Mutating a nanobody against a bacterial acetyltransferase

The starting design is a 118-residue nanobody (VHH), modelled against a bacterial acetyltransferase, possibly a single domain of it.

Target: MNEVRDNRAEQEFTLEVDGERAVAAYQLYGDEIVFTHTVVPPAIEGRGVGSRLIRVALDSARDRGLKVLPQCPFVADFIRKHPGYRDLVG

Starting nanobody: QVQLVESGGGLVQAGGSLRLSCVVSGSIDDTYAMGWYRQAPGKQRELVAAIFSDGRPLYVDSVKGRFTISKDNAKKTVYLQMNSLKPEDTADYFCNLFSLDSSVAGVWGQGTQVTVSS

Structure prediction before any mutation:
């Protein structure tokens, strides 16, 4: 089972599925994490890969005590649809 | 129905100062912060600073100590005081509302151009 990884040197969460890599890029500013963009390769679109990636990324932010700035529209939409993450915003 | 009007840009010499203003009108339900972005030619729009509803500011590293974000709730206005300006601060500056509602977060104003000459 492939796991979402936090590649802190590159400032991105990654998930590999079928040899393809999905990415959620971020920038850290103190105790704020800004999610800037999310890329899911076309070969693995429509399989919930982006949602798995963002869920783990948000859970990680919560565990680290970070506040989230969802600059990425995908992350913003995810939080809107999953209100249990609303408390992380800001 | 949200509208944003930026102002205060212009041409300034390196080391100089400018104060940007952004006036917000319309209903802004679910807004948790207001912020400034900038976009230099050929580059993506990037966050510069934000101010949360509780007044806490956030700055990107390249502007810390030089820029100050503030707000006036009565005037529904957010400000960006830019000091010690550098040529690399040259960009179009846009304000935006941080909201989970895309019909609010997706609204942009015309921006205001800042040009810093050496």
């Amino acid at each position: 089972m492939n796991e979402v990884r936090d590649n802190r040197a590159e400032q991105e969460f990654t998930l590999e599925v079928d040899g393809e890599r999905a990415v959620a890029a971020y920038q850290l500013y103190g105790d704020e994490i800004v999610f800037t963009h999310t890329v899911v390769p076309p070969a693995i679109e429509g399989r919930g890969v982006g949602s798995r990636l963002i869920r783990v990324a948000l859970d990680s932010a919560r565990d680290r005590g970070l506040k989230v700035l969802p600059q990425c529209p995908f992350v913003a939409d995810f939080i809107r649809k999953h209100p249990g993450y609303r408390d992380l915003v800001g | 129905q949200v509208q944003l009007v930026e102002s205060g840009g212009g041409l300034v010499q390196a080391g100089g100062s400018l104060r940007l203003s952004c006036v917000v009108s319309g209903s802004i339900d679910d807004t948790y912060a207001m912020g400034w972005y900038r976009q230099a030619p050929g580059k993506q729009r990037e966050l510069v600073a934000a101010i949360f509803s509780d007044g806490r500011p956030l700055y990107v590293d390249s502007v810390k100590g030089r820029f100050t974000i503030s707000k006036d709730n009565a005037k529904k206005t957010v400000y960006l005081q830019m000091n010690s300006l550098k040529p690399e601060d040259t960009a179009d500056y846009f304000c935006n509302l941080f909201s989970l509602d895309s019909s609010v977060a997706g609204v942009w104003g015309q921006g205001t151009q800042v040009t810093v000459s050496s």

Numbering runs sequentially along each chain, without an antibody scheme. The nanobody's CDR2 lies by target Glu32, Leu69 and Gly90, and its Arg56 forms a salt bridge with Glu32. CDR1 meets target Pro70 and Val89, CDR3 reaches Leu69 and the helical Ala76, Ile79 and Arg86, and the framework touches Tyr29 and Gln71.

All structures and binding effects here are computed, and none was measured. Each mutant alters the nanobody and is compared with the reference, the best design up to that point.

1. Q: Leu100 in CDR3 rests against target Ala76, Ile79 and Arg86. What does Leu100Arg do? A: It is computed to be unfavorable. The mutant cannot be placed reliably, perhaps because a positive charge suits neither the nonpolar patch nor neighboring target Arg86.

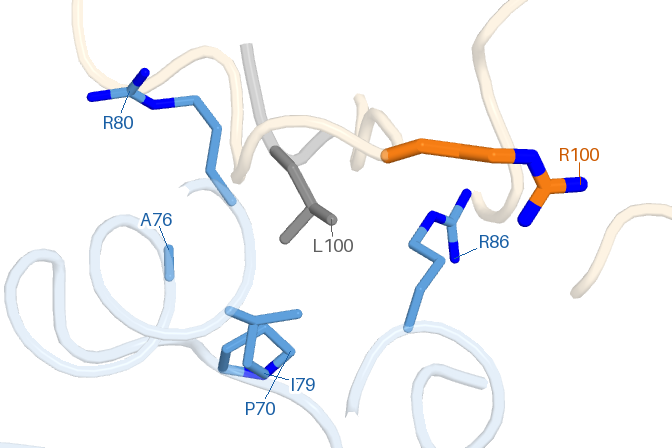
Leu100Arg overlaid on the reference pose near target Ala76, Ile79 and Arg86, with the old side chain gray, the new one orange and target residues blue. Each close-up shows one of several predicted models, with close polar atoms joined by dashes; some don't hold up in repeat predictions, and the text doesn't count them.

2. Q: Phe52 in CDR2 contacts target Glu32, Leu69 and Gly90. How does Phe52Tyr compare? A: The computed effect is neutral, so Phe stays. The ring still meets Leu69 and Gly90, and a new hydrogen bond to Glu32 brings no evident gain.

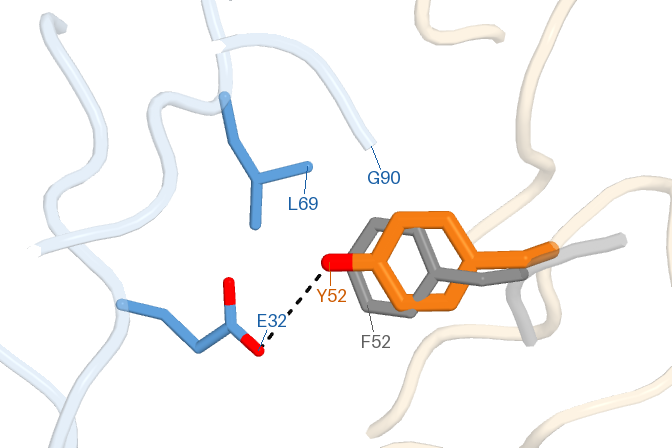
Phe52Tyr with target Glu32, Leu69 and Gly90.

3. Q: Ser103 in CDR3 has no lasting contact with the target. What about Ser103Thr? A: It too is computed to be neutral and is not kept. Thr also stays clear, although nanobody Tyr32 now reaches target Leu69.

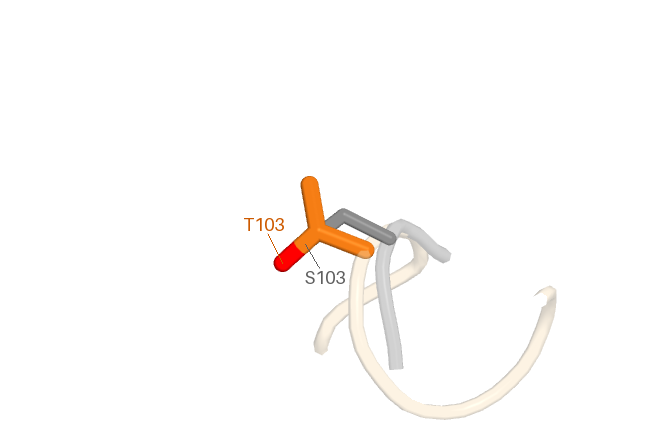
Ser103Thr, with no target residue close enough to draw.

4. Q: How does Phe52Ile fare at the CDR2 position touching target Glu32, Leu69 and Gly90? A: The mutation is computed to be unfavorable, and no dependable pose emerges. Since Tyr is tolerated, the site probably wants a flat aromatic ring, and hydrophobicity alone is not enough.

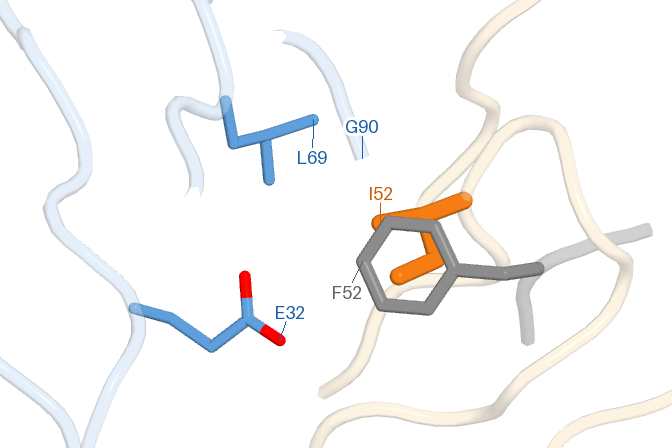
Phe52Ile with target Glu32, Leu69 and Gly90.

5. Q: Gly106 in CDR3 makes no persistent target contact. What follows from Gly106Asp? A: This is computed to be favorable and becomes the reference. Asp does not engage the target either, and nanobody Arg56 loses its hydrogen bond to the target's Gly90 backbone. The contacts do not explain the gain.

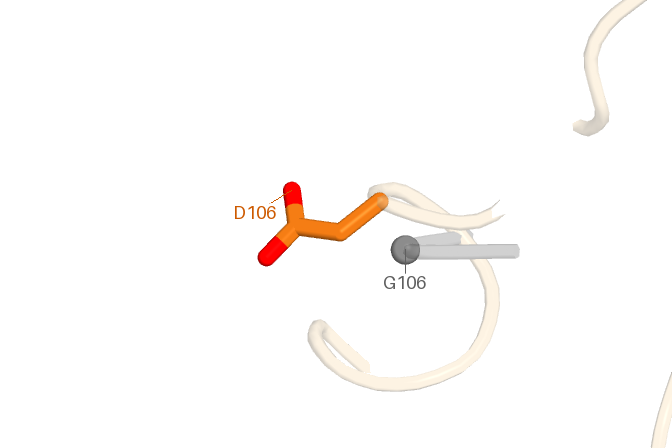
Gly106Asp, with no target residue within drawing range.

6. Q: Thr31 in CDR1 does not regularly touch the target. What does Thr31Ile bring? A: A favorable computed result makes it the new reference. Ile31 makes no stable contact, but framework Leu47 gains target Val34 and Leu69, and nanobody Phe98 shifts from Leu69 to Pro70. Nanobody Tyr32 loses Pro70, and Leu100 loses Ile79. The benefit may come indirectly from this reseating.

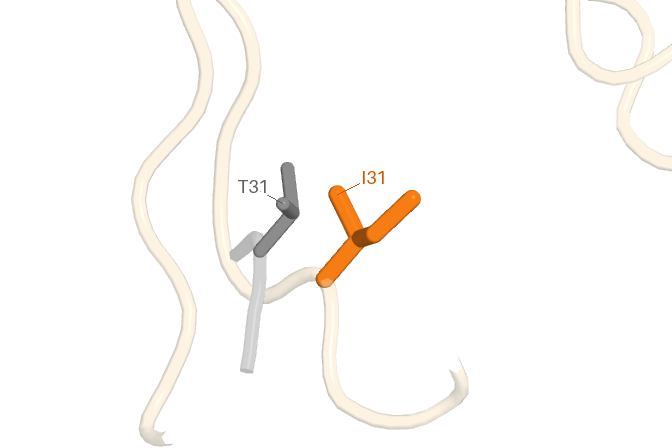
Thr31Ile, with no target residue near enough to show.

7. Q: Ser102 in CDR3 only brushes target Arg80. What happens with Ser102Leu? A: The swap is computed to be unfavorable. Leu reaches target Pro73, and nanobody Tyr32 and Phe52 pick up contacts, but the pairings of Leu47 with target Leu69, Phe52 with Val68 and Phe98 with Pro70 disappear. The added bulk may disturb more useful packing than it creates.

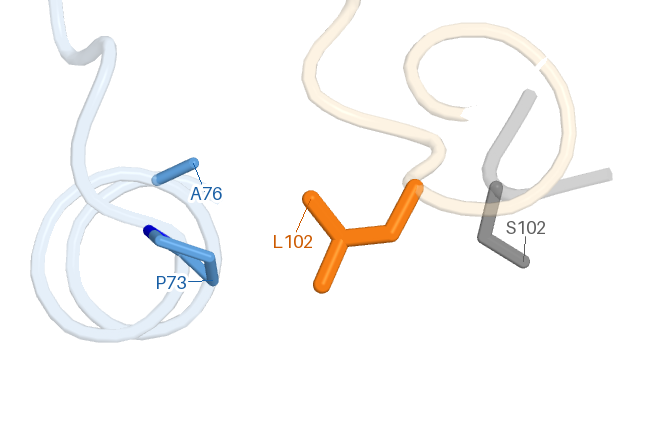
Ser102Leu by target Pro73 and Ala76, with the old nanobody overlaid on the new pose.

8. Q: Asp54 in CDR2 forms a salt bridge with target Lys67. What is the effect of Asp54Ser? A: It is computed to make little difference, so Asp stays. Ser hydrogen-bonds to the target's Gly90 backbone, while nanobody Phe52 trades Lys67 for Val89 and Gly90. These contacts plausibly offset the lost bridge.

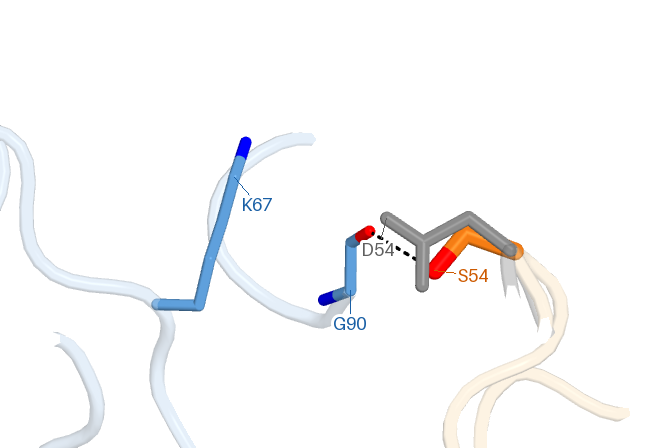
Asp54Ser with target Lys67 and Gly90.

9. Q: Ala50 in CDR2 grazes target Leu69. How does Ala50Thr turn out? A: It is computed to be strongly unfavorable, and the binding pose becomes uncertain. There may be too little room beside Leu69 for a branched, partly polar side chain.

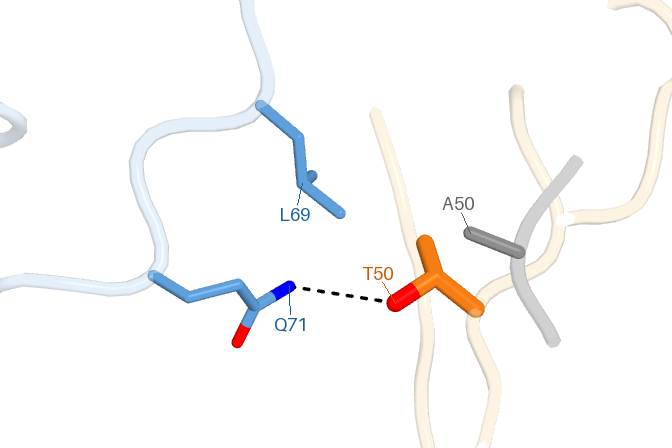
Ala50Thr with target Leu69 and Gln71.

10. Q: Ala33 in CDR1 also lightly touches target Leu69. What does Ala33Ile do? A: Computed to be favorable, it is carried forward. Ile lies against target Leu69 and Val89, probably filling a nonpolar gap. Nanobody Ile31 and Phe52 also gain Val89, while Tyr32 loses it and Leu47 loses target Val34. Framework Tyr37 switches from packing against target Gln71 to hydrogen-bonding with it.

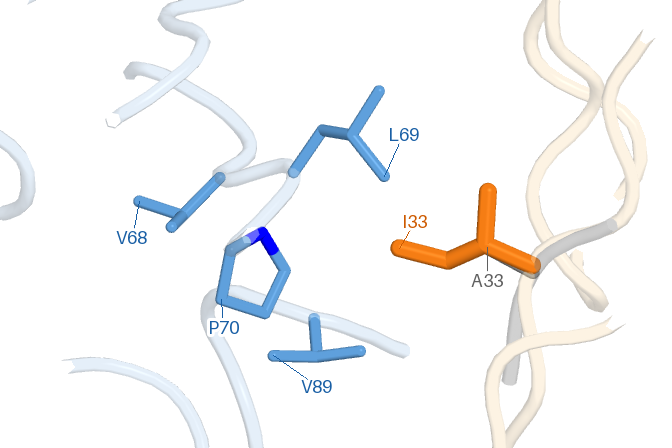
Ala33Ile with target Val68, Leu69, Pro70 and Val89.

11. Q: Leu58 in CDR2 spans target Tyr29, Glu32 and Leu69. How does Leu58Val compare? A: The computed effect is unfavorable. Val keeps Tyr29 and Glu32 but apparently lacks the reach for Leu69. Nanobody Tyr37 also loses its hydrogen bond to target Gln71.

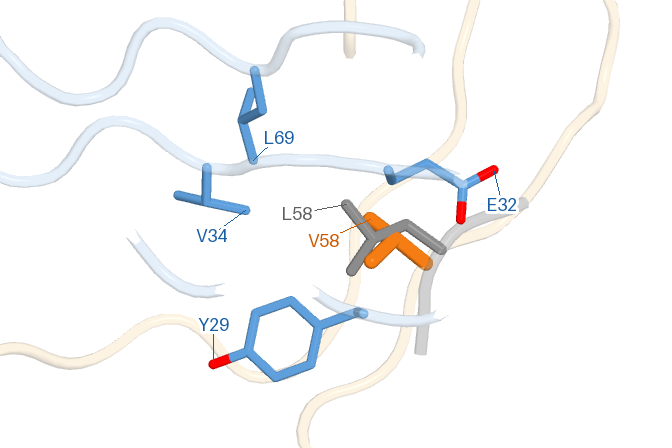
Leu58Val with target Tyr29, Glu32, Val34 and Leu69.

12. Q: With Ile33 in place, CDR2's Asp54 still pairs with target Lys67. What does Asp54Ser do here? A: Again it is computed to be neutral, and the reference stands. Ser bonds to the target's Gly90 backbone, suggesting that either polar contact serves.

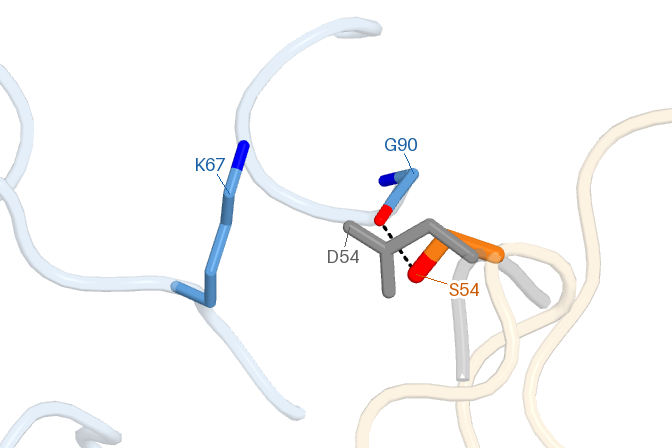
Asp54Ser in the Ile33 background, with target Lys67 and Gly90.

13. Q: What about Leu58Ile, at the CDR2 position against target Tyr29, Glu32 and Leu69? A: It is computed to be unfavorable. Like Val, Ile misses Leu69, so branching next to the backbone seems the wrong shape. Nanobody Asp54 loses its salt bridge, and Arg56 stops packing against target Glu32 and Lys67 while its positive charge sits near that of Lys67.

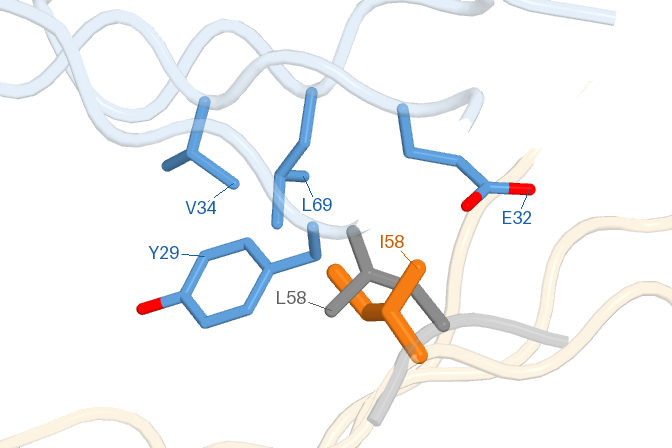
Leu58Ile with target Tyr29, Glu32, Val34 and Leu69.

14. Q: Phe98 in CDR3 nestles among target Pro70, Ala76, Arg80 and Val89. What follows from Phe98Val? A: The result is computed to be unfavorable. Val only skims the first three, probably leaving the ring's space underfilled. Nanobody Leu100 gains target Arg80, Val89 and a backbone hydrogen bond to Arg86, which evidently do not compensate.

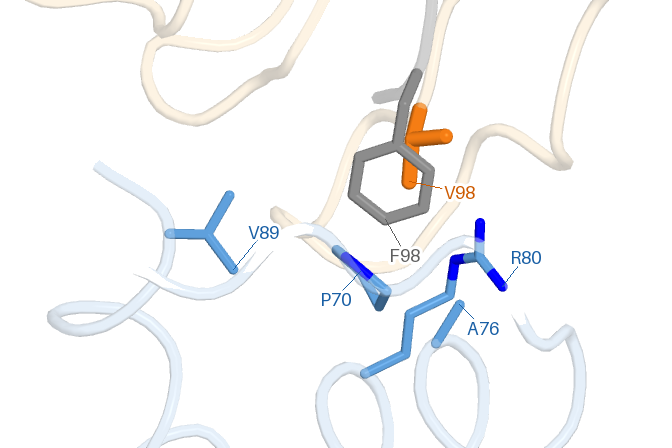
Phe98Val with target Pro70, Ala76, Arg80 and Val89.

15. Q: Met34 in CDR1 has no regular target contact, and Ser99 in CDR3 hydrogen-bonds through its backbone to target Arg80. How does Met34Ile + Ser99Thr fare? A: The pair is computed to be favorable and becomes the reference. Ile34 stays off the target and Thr99 keeps the bond, so contacts offer no explanation. Neither mutation can be credited alone.

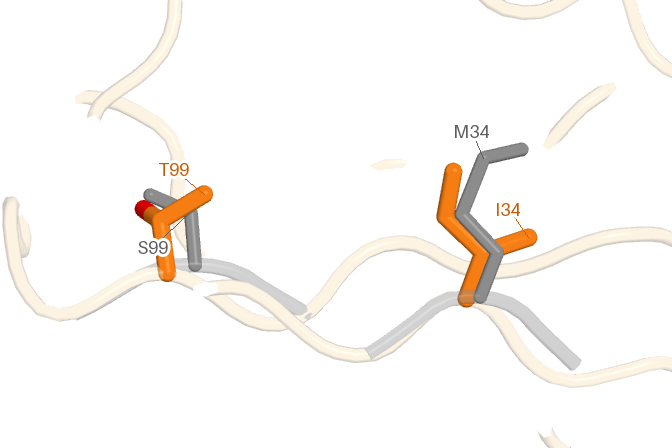
Met34Ile + Ser99Thr, with no target residue close enough to draw.

16. Q: Phe52 in CDR2 now contacts target Glu32, Lys67, Val68 and Val89, and Leu100 in CDR3 leans on Arg86. What does Phe52Glu + Leu100Tyr do? A: This mutant is computed to be strongly unfavorable, with no trustworthy pose. Glu removes the ring and may repel target Glu32, while Tyr may fit poorly in place of Leu. Their effects cannot be separated.

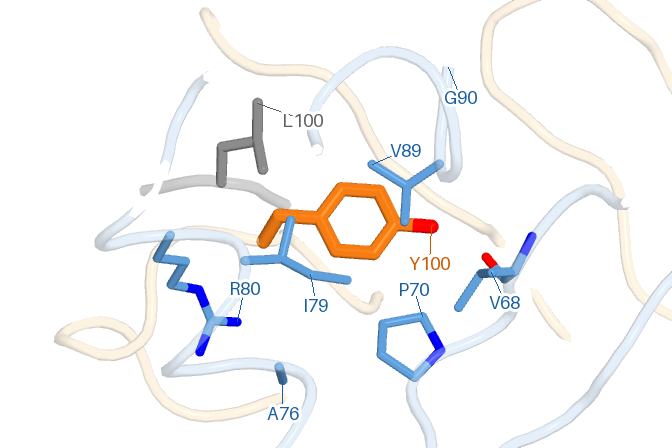
Leu100Tyr overlaid on the reference pose, with target residues including Ala76, Ile79, Arg80 and Val89.

The best design is mutant 15, carrying Thr31Ile + Ala33Ile + Met34Ile + Ser99Thr + Gly106Asp. It is computed to be far more favorable than the start, and its interface is predicted with confidence.

Best design: QVQLVESGGGLVQAGGSLRLSCVVSGSIDDIYIIGWYRQAPGKQRELVAAIFSDGRPLYVDSVKGRFTISKDNAKKTVYLQMNSLKPEDTADYFCNLFTLDSSVADVWGQGTQVTVSS

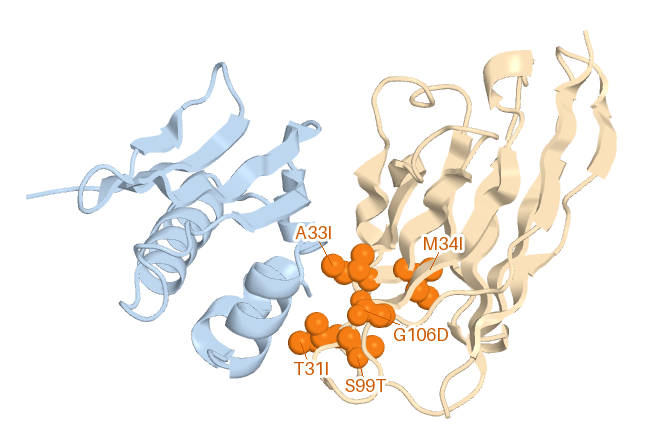
The whole final complex, with the target pale blue, the nanobody pale orange and side chains that differ from the start as orange spheres.

What does this target want? The predictions favor well-fitted nonpolar cover over target Leu69, Pro70 and Val89, supplied by nanobody Ile31, Ile33, Leu47, an aromatic ring at 52, Leu58 and the large Phe98. Leu is preferred at 100, beside target Arg86. In the model, polar contacts complete the interface: nanobody Arg56 with target Glu32, Tyr37 with Gln71, the Thr99 backbone with Arg80, and Asp54 with Lys67, though Ser does about as well at 54. Asp106 and the Ile34 + Thr99 pair are favored for reasons the contacts do not reveal.

The predictions argue against losing the ring at 52 or 98, Val or Ile at 58, Arg at 100, Leu at 102 and especially Thr at 50, where small Ala is preferred.